The target is a DUF6398 domain-containing protein from Pseudomonadota.

Target sequence: MPQRIPKAMAEKFAAITTLTDAFCDEKLNDEYREMIHQVVGALARKRPSPLLRGTEKVWAAGAVHAVGRINFLDDPSHVNTD

Starting nanobody, numbered sequentially along the chain: QVQLQESGGGLVQAGGSLRLSCAVSGITFSKATMYWYRQAPGKQRELVAIIYRYGWIFYADSAKGRFTISRDNTKNTVYLQMDNLKPEDTAVYYCNARAGLDQYWGQGTQVTVSS

Structure prediction before any mutation:
């Protein structure tokens, strides 16, 4: 489910998650998509949000990488990377 | 070729309603994130609403409770139902689509709300 996203961050959140959605369609799956949305949502809610700096492309890559590493630690036999 | 075609704008009295449509071709609409923006004379363009492919919706404060965004993937169309319109809603309304790295804009449709 969509999390509460601050008004000021809505455009950045949508831009980042639209990119990670496209990556998940091609390289990952819906479980990763949801985890990435949670990570980016958490960043958007920080005060100040680090998402205010940097590009959506860099943030999308970082979010995918971060979720990939978390899943690797939980299930090292099931790794899906770039 | 990607095309976004807005329609449904016009002149309406305060308190009235309009329904904007944006028909999209040339991309996989079901995977696009769709936006409505508006730009009033002398002001910067502002976000009105967002709808994600899976139905998550965001409204700007100016739109909450009065505007409803929706999409119909079988018609490749996003809608903005605007109720209880006020003169400050007068603007050119723009449809925008994001698909991966790509972003596409419509031509805009004028909405004019008289008092």
């Amino acid at each position: 489910m969509p999390q509460r996203i601050p008004k000021a961050m809505a455009e950045k959140f949508a831009a980042i998650t639209t990119l990670t959605d496209a990556f998940c369609d091609e390289k990952l799956n819906d479980e990763y998509r949801e985890m990435i949305h949670q990570v980016v949502g958490a960043l958007a809610r920080k005060r100040p949000s680090p998402l205010l700096r940097g590009t959506e492309k860099v943030w999308a890559a970082g979010a995918v990488h971060a979720v990939g590493r978390i899943n690797f630690l939980d299930d090292p036999s099931h790794v899906n990377t770039d | 070729q990607v095309q976004l075609q807005e329609s449904g704008g016009g002149l309406v009295q305060a308190g009235g309603s309009l329904r904007l449509s944006c028909a999209v071709s040339g991309i996989t609409f079901s995977k696009a994130t769709m936006y409505w923006y508006r730009q009033a004379p002398g002001k910067q363009r502002e976000l009105v609403a967002i709808i994600y492919r899976y139905g998550w919706i965001f409204y700007a404060d100016s739109a909450k409770g009065r505007f409803t965004i929706s999409r119909d993937n079988t018609k490749n169309t996003v809608y903005l139902q605007m109720d209880n319109l006020k003169p400050e809603d007068t603007a050119v309304y723009y449809c925008n689509a994001r698909a991966g790295l790509d972003q596409y804009w419509g031509q805009g449709t004028q909405v004019t709300v008289s008092s």

All structures and binding effects here are computed predictions, not experimental measurements.

The starting nanobody is the first reference. Its Phe29 (CDR1) has no steady target contact, while its Leu101 (CDR3) rests against the target's Leu19 and Lys57. After F29V and L101G, does binding go down?

Prediction: Yes, it goes down. The variant cannot be placed reliably on the target. Glycine removes a hydrophobic contact, and valine may support CDR1 less well, so either replacement could be responsible.

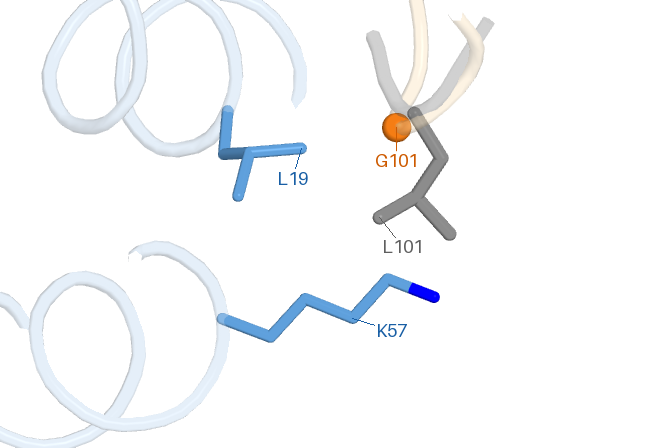
L101G beside the target's Leu19 and Lys57, with the old side chain gray, the new one orange and target residues blue. In every panel, a dashed line is a polar contact in that particular model; the text counts only contacts that most of the models share.

The binder's Thr33 (CDR1) hydrogen-bonds to and packs against the target's Thr18, and its Tyr54 (CDR2) grazes the target's Asp21. What do T33H and Y54L do to affinity?

Prediction: They lower it. No dependable binding geometry emerges. Histidine may be too bulky for threonine's close fit, although the loss of tyrosine's hydroxyl could also matter.

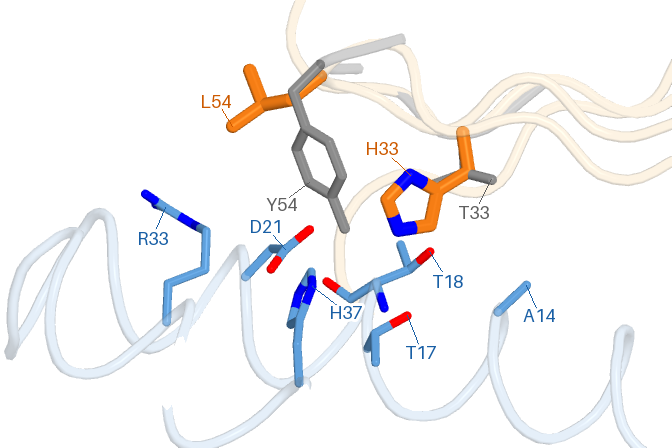
T33H and Y54L laid onto the reference pose, near the target's Thr18, Asp21 and Arg33.

The binder's Trp56 (CDR2) lies against the target's Pro2 and Ile5, while Tyr54 only brushes the target's Asp21. Is binding diminished in the variant with Y54L and W56T?

Prediction: Yes, diminished. The arrangement of the complex is again uncertain. Both weaker variants carrying Y54L make that replacement a suspect, but neither tests it alone.

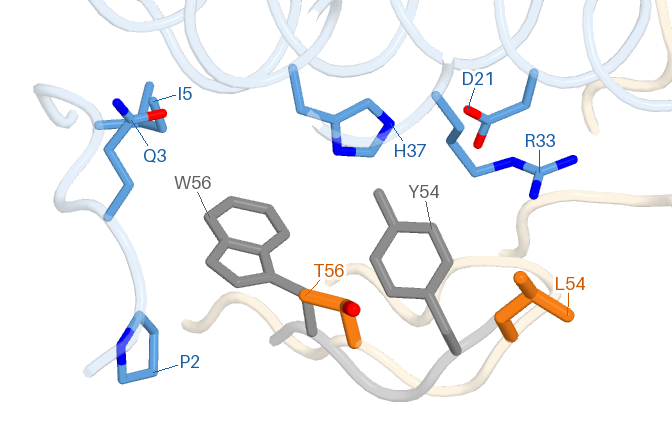
W56T and Y54L with the target's Pro2, Ile5, Asp21 and Arg33.

The binder's Trp56 covers the target's Pro2 and Ile5, and its Tyr59 (CDR2) makes no lasting target contact. True or false: would W56D and Y59D favor binding relative to the reference?

Prediction: True. This variant becomes the reference. Asp56 touches only Pro2, Asp59 stays clear of the target, and the binder's Asp61 stops packing against the target's Lys7. These contacts do not explain the gain. Added negative charge may suit the target's basic N-terminal stretch, which includes Arg4 and Lys7.

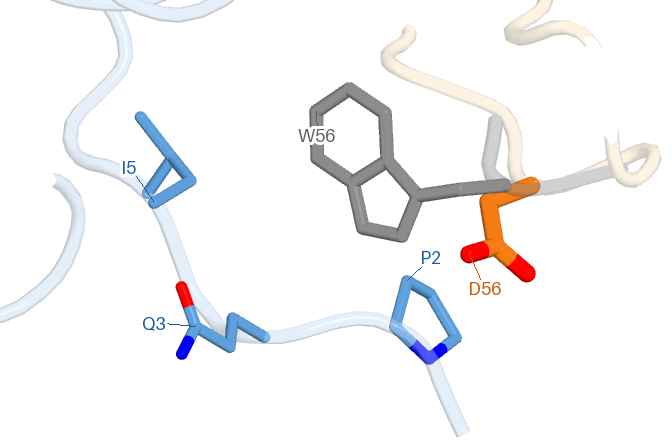
W56D beside the target's Pro2, Gln3 and Ile5.

In this reference, the binder's Tyr54 hydrogen-bonds to and leans on the target's Arg33, and Leu101 still meets the target's Leu19 and Lys57. What is the verdict on Y54G and L101I?

Prediction: Detrimental. The variant finds no well-defined position on the target. Glycine takes away a polar side chain and may loosen CDR2, while isoleucine branches closer to the backbone than leucine and may fit less well.

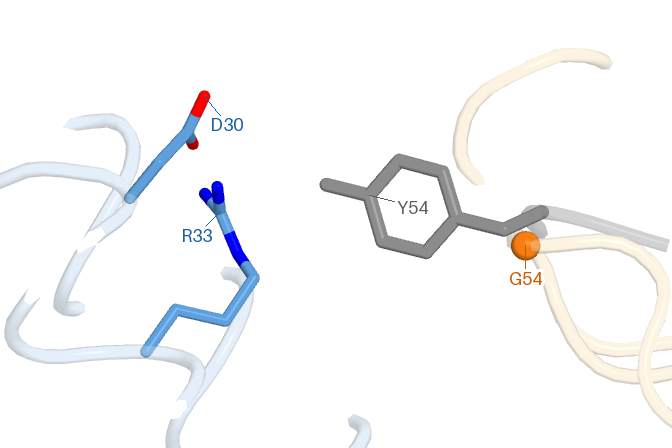
Y54G laid onto the reference pose, near the target's Asp30 and Arg33.

The binder's Tyr35 (CDR1) sits on the target's Ala14, and its Tyr52 (CDR2) on Phe13 and Ala14. True or false: would Y35L and Y52D cost it some binding?

Prediction: False; binding is about the same, and the reference stays. Leu35 just reaches Ala14, and Asp52 skims the target's His37. The binder's Phe58 shifts from the target's Lys7 and Ala10 to Ile5 and Phe13, and its Arg98 loses a salt bridge to the target's Glu56. The new packing of Phe58 may offset the losses.

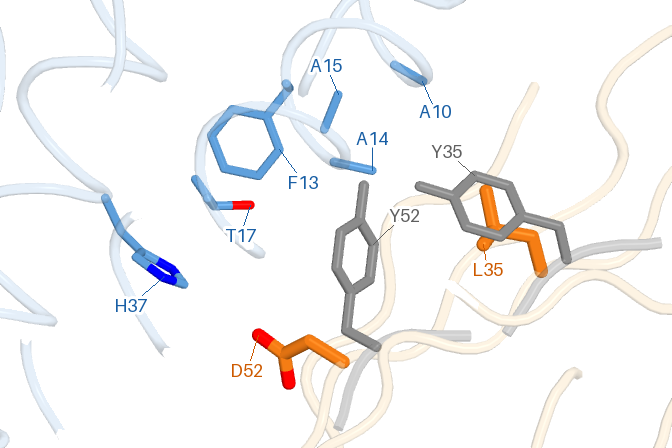
Y52D and Y35L with the target's Phe13, Ala14 and His37.

In CDR2, Arg53 forms salt bridges with the target's Asp21 and Asp25 and packs on Asp21, despite the like-charged Arg33 nearby. The binder's Phe58 contacts the target's Lys7 and Ala10. After R53K and F58A, does binding go down?

Prediction: Yes, it goes down. No trustworthy complex is obtained. Lysine keeps the charge but may bridge two carboxylates less well than arginine's broad guanidinium group, and alanine gives up most of a hydrophobic surface.

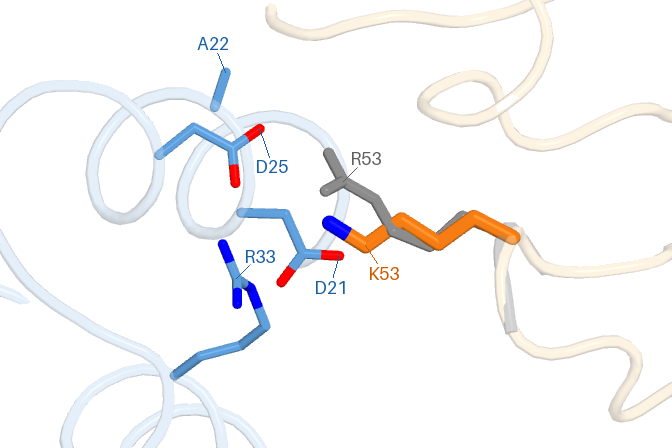
R53K laid onto the reference pose, near the target's Asp21, Asp25 and Arg33.

The binder's Tyr35 covers the target's Ala14, and Phe58 lies along the target's Lys7 and Ala10. What do Y35N and F58Y do to affinity?

Prediction: They lower it. The variant's placement is unresolved. A small polar asparagine may be a poor cover for alanine's methyl group, but this pair cannot separate its effect from that of the hydroxyl added at 58.

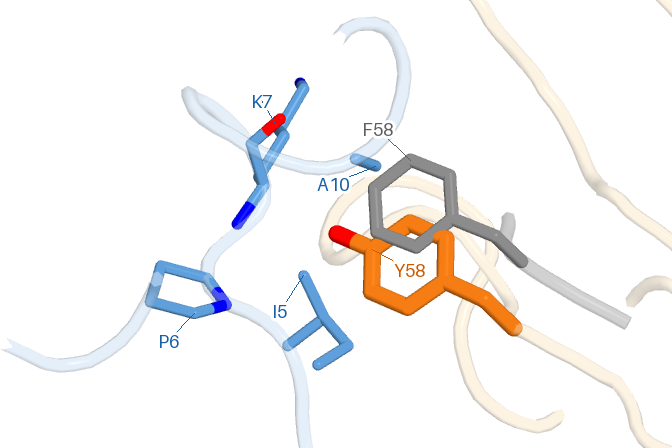
F58Y beside the target's Ile5, Lys7 and Ala10.

The binder's Tyr35 contacts the target's Ala14, while Gly100 (CDR3) comes just within reach of the target's Thr18 and Leu19. Is binding diminished with Y35W and G100L?

Prediction: Yes, diminished. Trp35 spreads over the target's Glu11, Ala14 and Ala15, Leu100 grazes Leu19 and Ala22, and the binder's Thr33 gains packing on Thr18. However, the binder's Arg98 loses Ala15 and its salt bridge to Glu56, and Leu101 loses Leu19. The added bulk seems to displace CDR3.

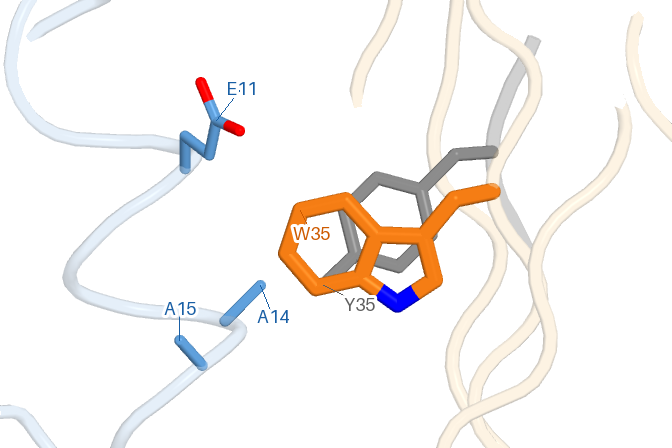
Y35W with the target's Glu11, Ala14 and Ala15.

The binder's Ile50 (CDR2) packs against the target's Ala10 and Ala14, next to Phe58 on the target's Lys7 and Ala10. True or false: would I50P and F58Y favor binding relative to the reference?

Prediction: False; they would disfavor it. How the variant would dock is unclear. Proline lacks a backbone NH and may distort the strand leading into CDR2, so this result says little about tyrosine at 58.

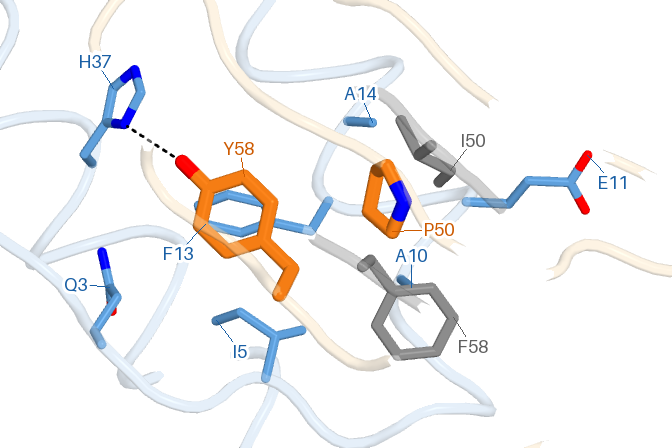
F58Y and I50P with the target's Ile5, Ala10, Phe13 and Ala14.

The binder's Tyr52 rests on the target's Phe13 and Ala14. Its Arg98 (CDR3) contacts the target's Ala15 and Thr18 and forms a salt bridge with Glu56. What is the verdict on Y52D and R98S?

Prediction: Roughly neutral, so the reference stays. Asp52 has no steady contact, and Ser98 only brushes Thr18. Elsewhere on the binder, Tyr35 leaves Ala14, Phe58 trades Lys7 for Ile5, Tyr54 reaches the target's His37, and Lys31 gains a salt bridge to the target's Asp25. Neither original side chain appears essential, perhaps because other contacts compensate.

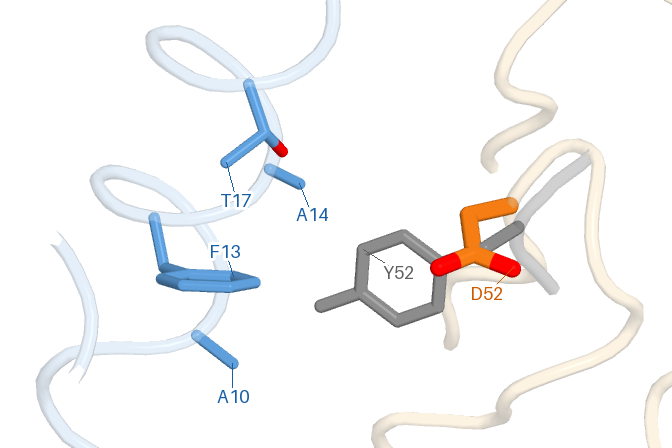
Y52D near the target's Phe13, Ala14 and Thr17.

The binder's Tyr52 meets the target's Phe13 and Ala14, and Phe58 meets the target's Lys7 and Ala10. True or false: would Y52L and F58Y cost it some binding?

Prediction: False; it gains a great deal, and this variant becomes the reference. Leu52 keeps Ala14, while Tyr58 spans the target's Ile5, Ala10 and Phe13. The binder also gains packing from Thr33 to Thr18 and Ile50 to Glu11, and a backbone hydrogen bond between Asp59 and Lys7. A smaller residue at 52 may let the ring at 58 settle against Ile5, as both Y52D variants also suggest. F58Y accompanied predicted losses with other partners, so the credit goes to the pair.

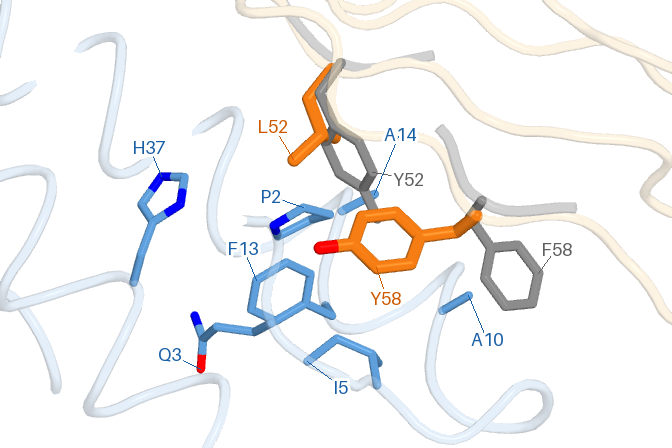
F58Y and Y52L with the target's Ile5, Ala10, Phe13 and Ala14.

The binder's Asp56 packs against the target's Pro2. After D56L, does binding go down?

Prediction: Yes, it goes down sharply. Leu56 makes only glancing contact with Pro2 and Phe13. The binder's Tyr54 gains His37 and Tyr58 gains Lys7, but its framework Tyr37 loses both its hydrogen bond and its packing with the target's Glu11, and Ile50 loses Ala10. This single replacement shows that aspartate matters here, possibly because its charge helps orient the whole binder.

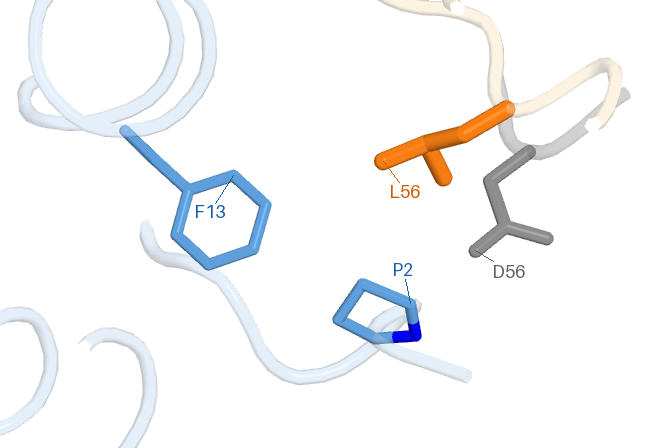
D56L beside the target's Pro2 and Phe13.

The binder's Thr33 hydrogen-bonds to and packs against the target's Thr18, and Tyr58 covers the target's Ile5, Ala10 and Phe13. What do T33V and Y58N do to affinity?

Prediction: They lower it greatly. Val33 just skims Ala14 and Thr18, and Asn58 keeps only Ala10. The binder's Tyr37 stops packing on Glu11, and Asp59 and Asp61 both let go of Lys7. Valine lacks threonine's hydroxyl, and asparagine is probably too small and polar for the hydrophobic patch; their shares of the loss are unknown.

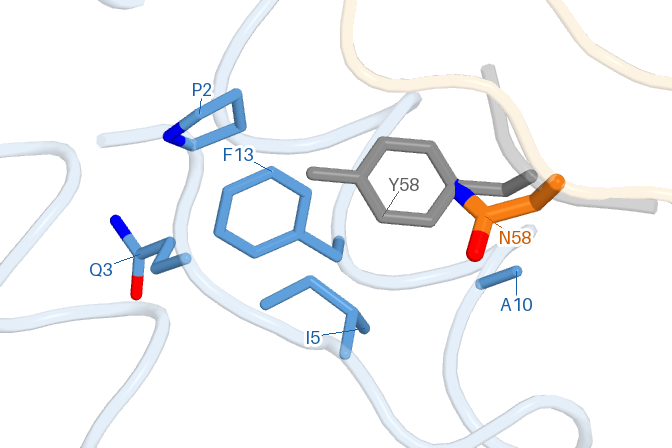
Y58N with the target's Ile5, Ala10 and Phe13.

The binder's Tyr58 spans the target's Ile5, Ala10 and Phe13, while Gly100 lightly touches the target's Thr18, Leu19 and Ala22. Is binding diminished with Y58L and G100L?

Prediction: No, it is essentially undiminished, and the reference stays. Leu58 keeps Ile5 and Ala10, and Leu100 packs against Leu19. The binder gains a salt bridge from Lys31 to Asp25 and packing from Arg98 to Thr18, but loses Thr33's packing on Thr18 and Asp59's hydrogen bond to Lys7. Hydrophobic bulk may supply much of what position 58 needs, though Leu100 could be masking a loss.

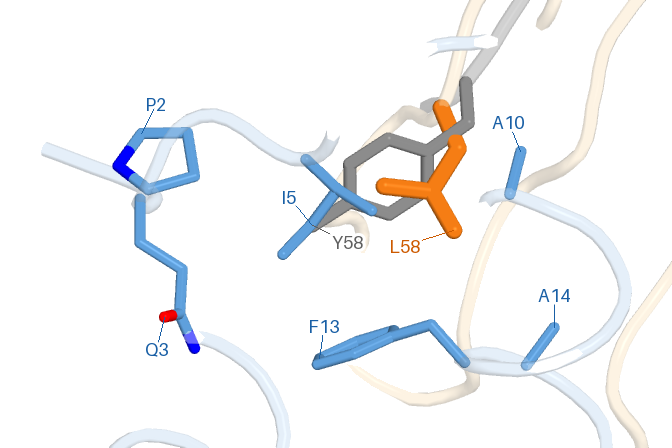
Y58L with the target's Ile5, Ala10 and Phe13.

The binder's Tyr54 hydrogen-bonds to and rests against the target's Arg33. True or false: would Y54Q favor binding relative to the reference?

Prediction: True. This variant becomes the reference. Gln54 only grazes the target's Arg33 and His37, but the binder's Lys31 gains a salt bridge to Asp25, and Tyr58 hydrogen-bonds to the backbone of the target's Gln3. The benefit seems indirect: a flexible polar side chain may let neighboring residues settle, whereas leucine and glycine appeared only in variants predicted to be weaker.

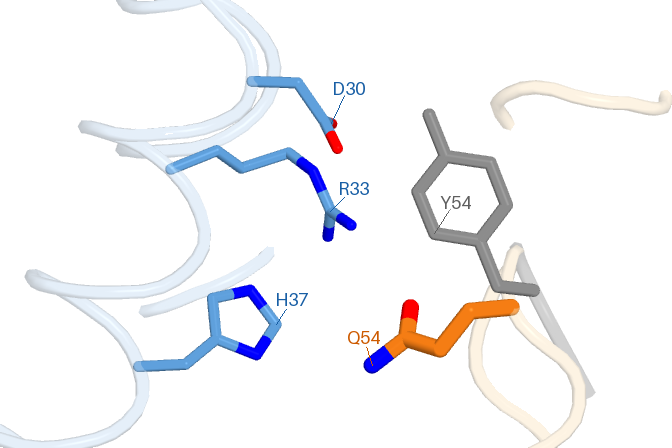
Y54Q near the target's Asp30, Arg33 and His37.

This last reference is the best design overall. It carries Y52L, Y54Q, W56D, F58Y and Y59D, all in CDR2, and is predicted to bind far better than the start, with a confidently modelled interface.

Final sequence: QVQLQESGGGLVQAGGSLRLSCAVSGITFSKATMYWYRQAPGKQRELVAIILRQGDIYDADSAKGRFTISRDNTKNTVYLQMDNLKPEDTAVYYCNARAGLDQYWGQGTQVTVSS

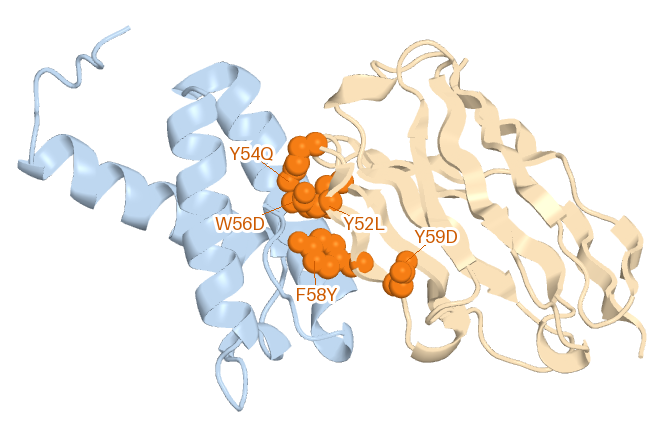
The final complex, with the target pale blue, the binder pale orange and the side chains that differ from the start as orange spheres.

The predictions favor a binder that covers the target's Ile5, Ala10, Phe13 and Ala14 with well-fitted, largely hydrophobic side chains: tyrosine or perhaps leucine at 58, leucine at 52, and the original Ile50 and Tyr35. They favor aspartate at 56 beside the target's Pro2, and glutamine at 54 near its Arg33.

Around this core, the best model keeps the binder's Thr33 hydrogen-bonded to Thr18, Tyr37 and Leu47 against Glu11, Asp59 and Asp61 by Lys7, and Leu101 on Leu19 and Lys57. Its positively charged Arg53 and Lys31 face the acidic patch formed by the target's Asp21 and Asp25.

The clearest thing to avoid is leucine at 56. On the weaker evidence of paired replacements, the predictions also disfavor small side chains at 58, proline at 50, tryptophan or asparagine at 35, leucine or glycine at 54, and giving up Thr33, Arg53 or Leu101.